# Designing a nanobody against ribosomal protein L38e

The target is ribosomal protein L38e from Heterotrichida.

Target sequence: MQWWVYNNIPMPKEIKDVRMFIQKCRPENNSQKALAKHVTIKKIGKMTKFKLRCSQYLYTMVVDDAEKAEKIKKSLPPSLNKKEV

Starting nanobody sequence: EVQLVESGGGVVQPGGSLRLSCVASRIISELYVAAWYRQTPGNQRDWLATIYADGSTEYADSVKGRFTVSRDNAKNTVYLQMNSLRPEDTALYYCRDLLGDYWGQGTLVTVSS

Every structure and outcome described here is a computed prediction, and none has been checked by experiment.

## The CDR loops and the target's helices

What does Ala53Gly, in the binder's CDR2, do to the starting design? The change is disfavored by the calculation. Ala53 rests against target Ser75 and makes a backbone-to-backbone hydrogen bond with target Lys74, whereas the glycine variant cannot be placed reliably. Glycine could still make that bond, so the likely cost is the missing methyl group or a more flexible loop. The starting design remains the incumbent, the best so far.

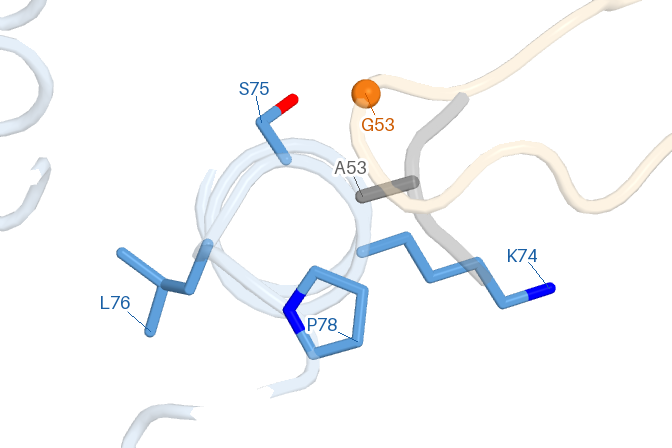
Ala53Gly is shown near target Lys74, Ser75 and Pro78, with the old side chain in gray, the new in orange and target residues in blue. In every panel, a dashed line is a polar contact in that particular model; some don't hold up in repeat predictions, and the text doesn't count them.

How does the binder fare with Leu99Asn in CDR3? It is less likely to bind, by the model, and leucine stays. Leu99 lies against target Ile22, and with asparagine the predicted complex becomes uncertain. A polar amide is probably a poor partner for isoleucine, whose side chain offers no hydrogen bonds.

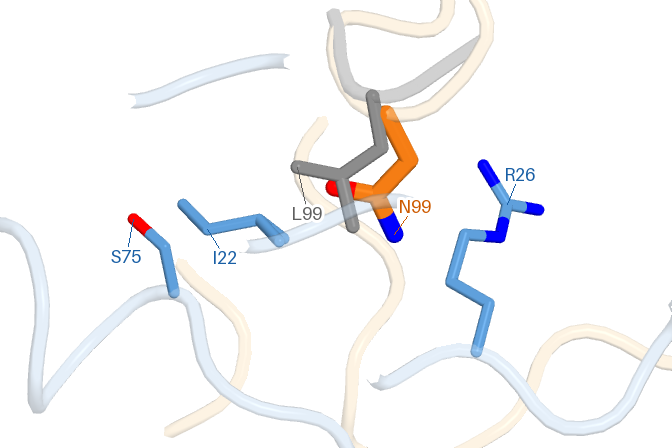
Leu99Asn is overlaid on the earlier design's pose, beside target Ile22, Arg26 and Ser75.

What follows from Tyr52Arg in CDR2? The modelled interaction gets weaker, so the change is dropped. Tyr52 packs against target Lys74, while the arginine variant has no dependable pose. An aromatic ring can lie along the hydrocarbon stem of a lysine, and arginine may instead bring two positive charges too close.

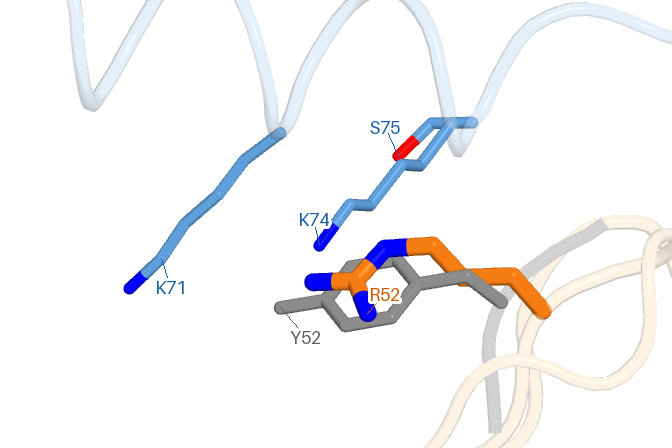
Tyr52Arg is superimposed on the earlier pose, with target Lys71, Lys74 and Ser75.

Does Asp101Tyr in CDR3 make a difference? The prediction is about level, and the incumbent keeps its aspartate. Asp101 only grazes target Arg19, and tyrosine brushes target Arg19 and Gln23 just as lightly. The larger side chain apparently finds nothing to settle against.

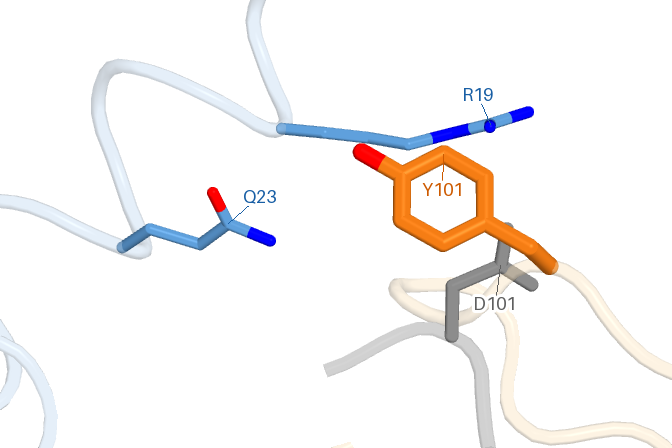
Asp101Tyr appears with target Arg19 and Gln23.

What happens when Ser29Tyr in CDR1 and Leu99Trp in CDR3 come together? The pair comes out ahead in the prediction and gives a new incumbent. Ser29 has no lasting contact, but Tyr29 lies against target Arg26 and hydrogen-bonds to it. Where Leu99 meets target Ile22, Trp99 spreads over target Val18, Arg19, Ile22 and Ser75, with a hydrogen bond to Ser75 and a backbone hydrogen bond to Gln23. Binder Ala53 also gains contact with target Pro78.

Both new side chains combine a broad ring with a hydrogen-bonding group, which plausibly suits this partly hydrophobic, partly polar surface. This round cannot divide the credit between them.

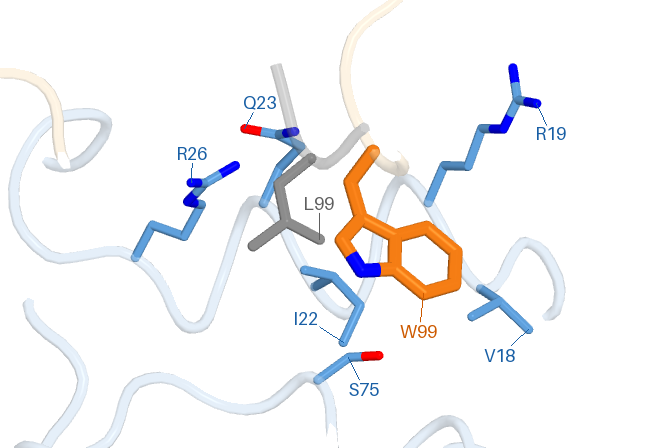
Leu99Trp is shown among target Val18, Arg19, Ile22, Gln23, Arg26 and Ser75.

## CDR2 and the target's lysines

What is the effect of Glu58Ala in the binder's CDR2? It is expected to hurt, and glutamate is retained. In the incumbent, Glu58 forms a salt bridge with target Lys71, while the short, neutral alanine keeps no steady contact. Losing the charge pair is the simplest explanation.

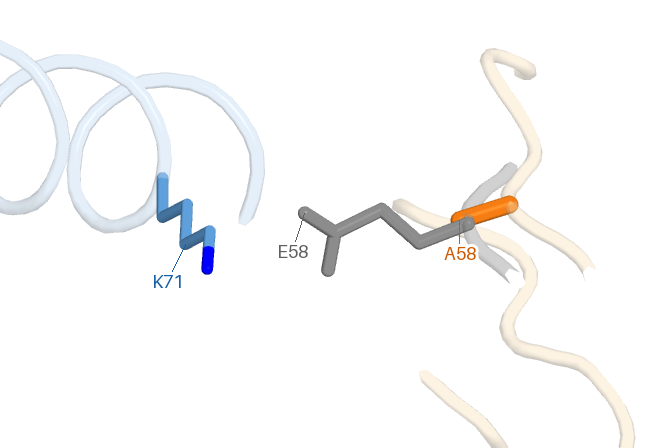
Glu58Ala is drawn opposite target Lys71.

How does the binder respond to an acid in CDR2, with Tyr52Glu? The variant falls far behind in the prediction and is set aside. Tyr52 now leans on both Lys71 and Lys74 of the target, and with glutamate the model finds no convincing arrangement. Since both a positive and a negative replacement are disfavored, this position seems to depend more on the ring's packing than on charge.

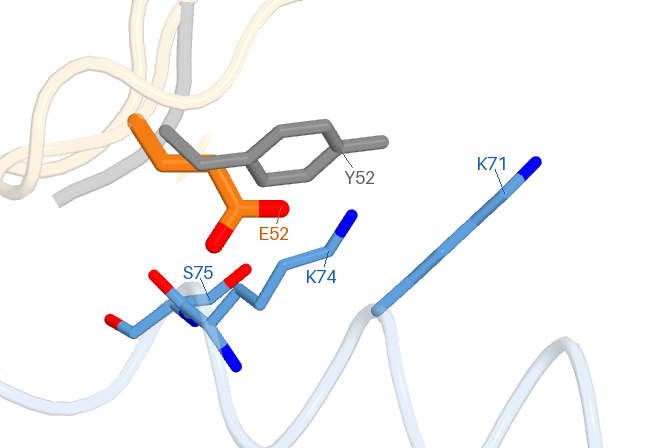
Tyr52Glu is laid over the earlier pose, near target Lys71, Lys74 and Ser75.

What if Tyr52Arg is combined with Leu98Phe in CDR3? The calculation strongly disfavors the pair, and neither change is kept. In the incumbent, Tyr52 rests on target Lys71 and Lys74, and Leu98 hardly reaches target Arg19. The variant's pose is too uncertain to supply new contacts. The earlier round with arginine alone casts suspicion on position 52, but the effect of Phe98 is not isolated.

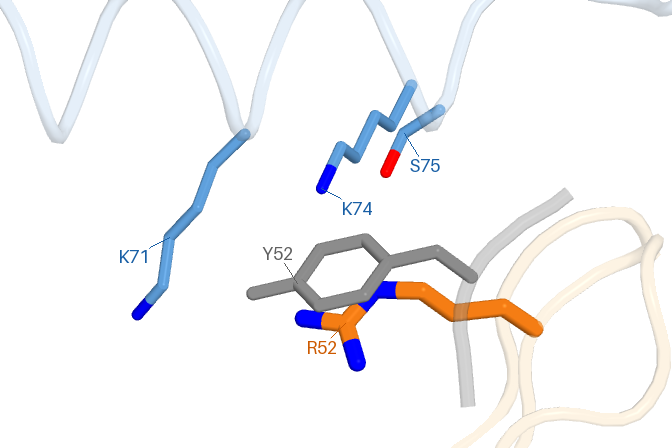
Tyr52Arg is seen beside target Lys71, Lys74 and Ser75.

## CDR3 and target Arg19

What comes of Arg96Gln in the binder's CDR3? The modelled interaction is essentially unchanged, so Arg96 stays. Arginine sits near the like charge of target Arg19, and glutamine has no stable contact. A backbone hydrogen bond from binder Glu30 to target Arg26 also disappears, which may offset any relief from repulsion.

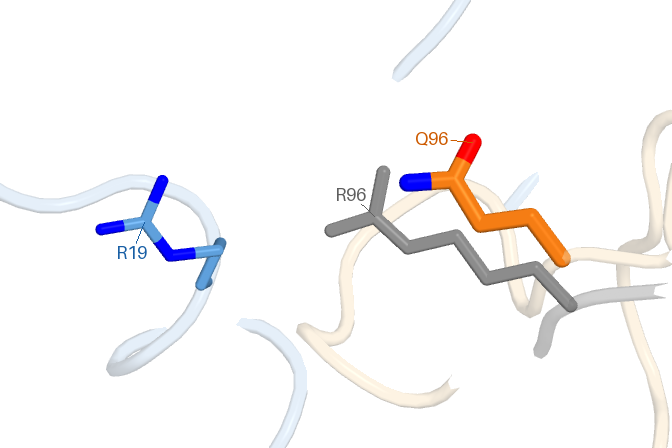
Arg96Gln is pictured with target Arg19.

Where does Asp101Val in CDR3 leave the design? It is far more likely to bind, by the model, and becomes the incumbent. The aspartate's glancing touch on target Arg19 gives way to packing by valine. Binder Trp99 gains contacts with target Lys68, Lys71 and Ile72, although target Arg26 loses its packing with binder Tyr29 and its backbone hydrogen bond with binder Glu30.

A compact hydrophobic group may fit the arginine's stem and help seat the whole loop. Tyrosine makes no clear difference here in the starting design, which suggests that shape or the surrounding sequence matters beyond removal of the charge.

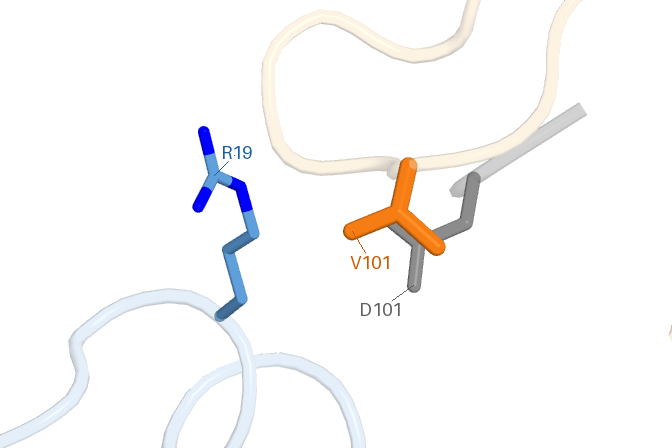
Asp101Val is displayed next to target Arg19.

And what of its CDR3 neighbor, with Gly100Ser? The calculation shows no real preference, and glycine remains. Either residue only skims target Arg19, so the added hydroxyl seems to find no useful partner.

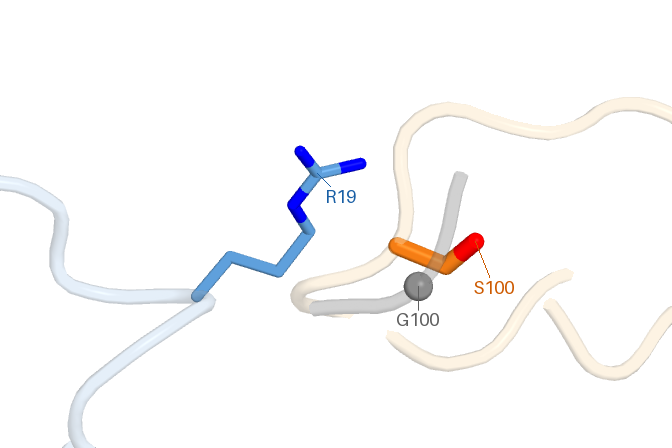
Gly100Ser is shown alongside target Arg19.

## The loops around target Arg19, Arg26 and Ser75

How do Tyr32Ile in CDR1 and Tyr52Ile in CDR2 fare together? The modelled interaction gets much weaker, and the binder keeps both tyrosines. Tyr32 covers target Arg26, Pro77 and Pro78, and Tyr52 covers target Lys71 and Lys74. No trustworthy pose emerges with the isoleucines. Their branched side chains, though hydrophobic, probably cannot replace flat rings against prolines and long basic side chains. Either change, or both, could be responsible.

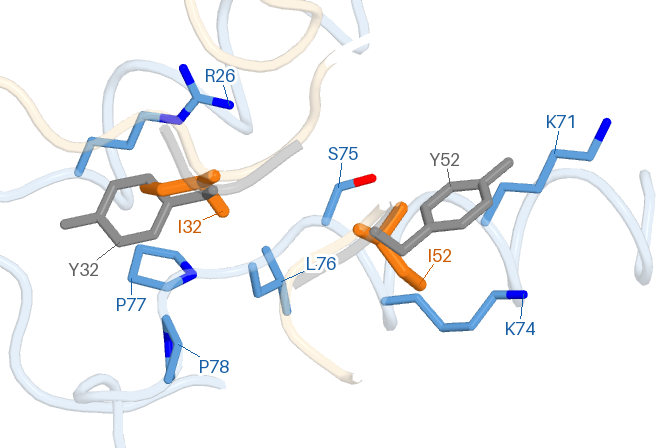
Tyr32Ile and Tyr52Ile are mapped onto the earlier pose, with target Arg26, Lys71, Lys74, Pro77 and Pro78.

What does Val33Asn do in CDR1? It is favored by the calculation and joins the incumbent. Valine sits against target Ser75, and asparagine keeps that contact while adding a hydrogen bond to the serine's backbone. A small amide that satisfies a backbone group is a plausible source of the gain.

Other contacts shift too. Target Arg26 regains its packing with binder Tyr29 and its backbone hydrogen bond with binder Glu30, but loses a salt bridge with binder Asp97. Binder Tyr29 and Trp99 also part from target Glu28 and Lys68, respectively.

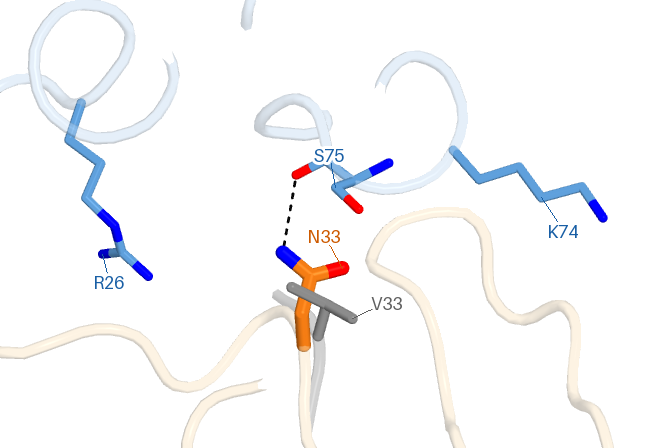
Val33Asn appears near target Arg26, Lys74 and Ser75.

What happens when Val101Asp returns the starting residue to CDR3? The variant comes out behind in the prediction, so valine is carried forward. Aspartate now forms a salt bridge with target Arg19 in place of valine's packing, while Glu1 of the binder's framework loses its own bridge to that arginine. The binder seems merely to exchange one charge pair for another while giving up a nonpolar contact.

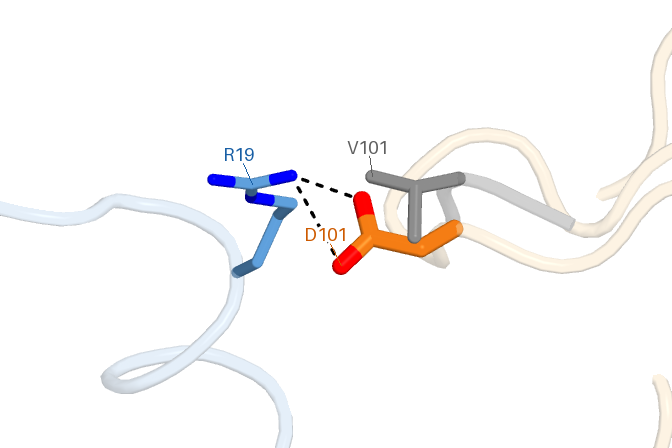
Val101Asp is drawn with target Arg19.

Does lengthening a CDR3 acid with Asp97Glu matter? Predicted binding stays about the same, and the incumbent stands. Asp97 makes only faint contact with target Arg26, whereas glutamate reaches target Arg19 for a salt bridge. That arginine gains packing with binder Trp99 and loses it with binder Val101, so the gains and losses may cancel.

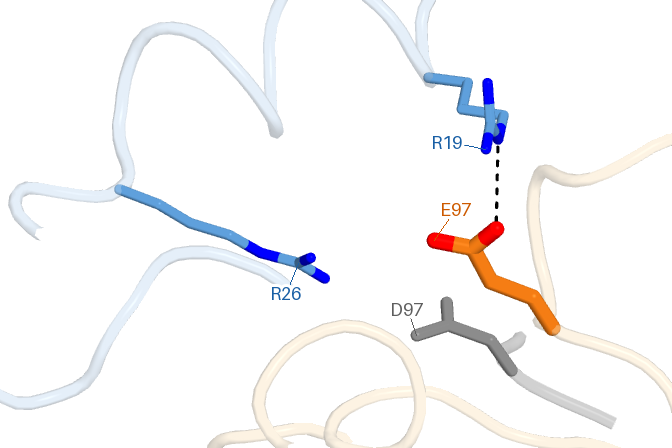
Asp97Glu is pictured with target Arg19 and Arg26.

What results from restoring starting residues with Asn33Val in CDR1 and Trp99Leu in CDR3? The pair is expected to hurt greatly and is not adopted. Val33 still touches target Ser75 but lacks the hydrogen bond to its backbone. Trp99 spans target Val18, Ile22, Lys71, Ile72 and Ser75 and hydrogen-bonds to Ser75, whereas leucine meets target Ile22 and Arg26, with a backbone hydrogen bond to Gln23.

Target Arg19 loses its contacts with binder Glu1 and Val101, and the positive charge of binder Arg96 comes near it. Salt bridges from binder Glu58 to target Lys71 and from binder Asp97 to target Arg26 do not compensate. Losing the tryptophan's broad coverage probably contributes, though its share cannot be separated from that of position 33.

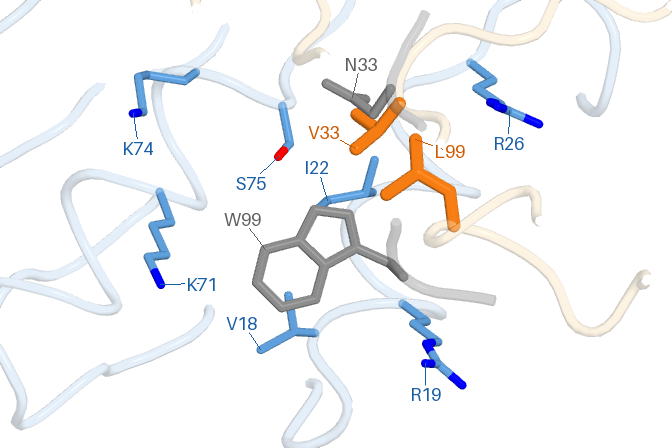
Trp99Leu and Asn33Val are shown among target Val18, Arg19, Ile22, Arg26, Lys71 and Ser75.

## The whole interface

The best design overall carries Ser29Tyr, Val33Asn, Leu99Trp and Asp101Val. It comes out far ahead of the starting design in the prediction, and its interface is modelled with confidence.

Final nanobody sequence: EVQLVESGGGVVQPGGSLRLSCVASRIIYELYNAAWYRQTPGNQRDWLATIYADGSTEYADSVKGRFTVSRDNAKNTVYLQMNSLRPEDTALYYCRDLWGVYWGQGTLVTVSS

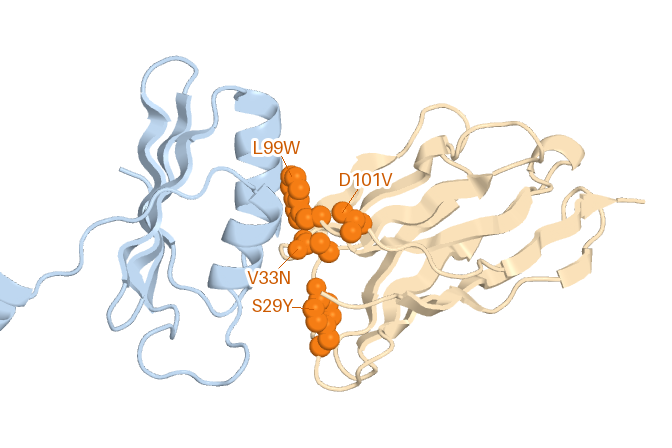
The whole final complex has the target in pale blue and the binder in pale orange, with side chains that differ from the start as orange spheres.

Against this target, the predictions favor aromatic packing supported by well-placed hydrogen bonds. At binder position 99 they favor designs with a broad ring reaching from target Val18 and Ile22 across to Lys71, Ile72 and Ser75. Position 52 prefers tyrosine along target Lys71 and Lys74. Binder Tyr29 and Tyr32 cover target Arg26, with Tyr32 extending to Pro77 and Pro78, although neither is tested alone.

Smaller binder residues complete the surface. The model prefers asparagine at 33 for the backbone of target Ser75, and a compact, nonpolar valine at 101 against target Arg19. It prefers alanine to glycine at 53, where binder Ala53 and Asp54 pair with the backbone of target Lys74. Glutamate is favored over alanine at 58, although its salt bridge is absent from the final model.

The predictions argue against either charge at 52, asparagine at 99, and replacing the rings at 32 and 52 together with isoleucine. New salt bridges to target Arg19 bring no computed gain in these rounds, where they displace other contacts, so each added interaction is best weighed against what the rest of the interface gives up.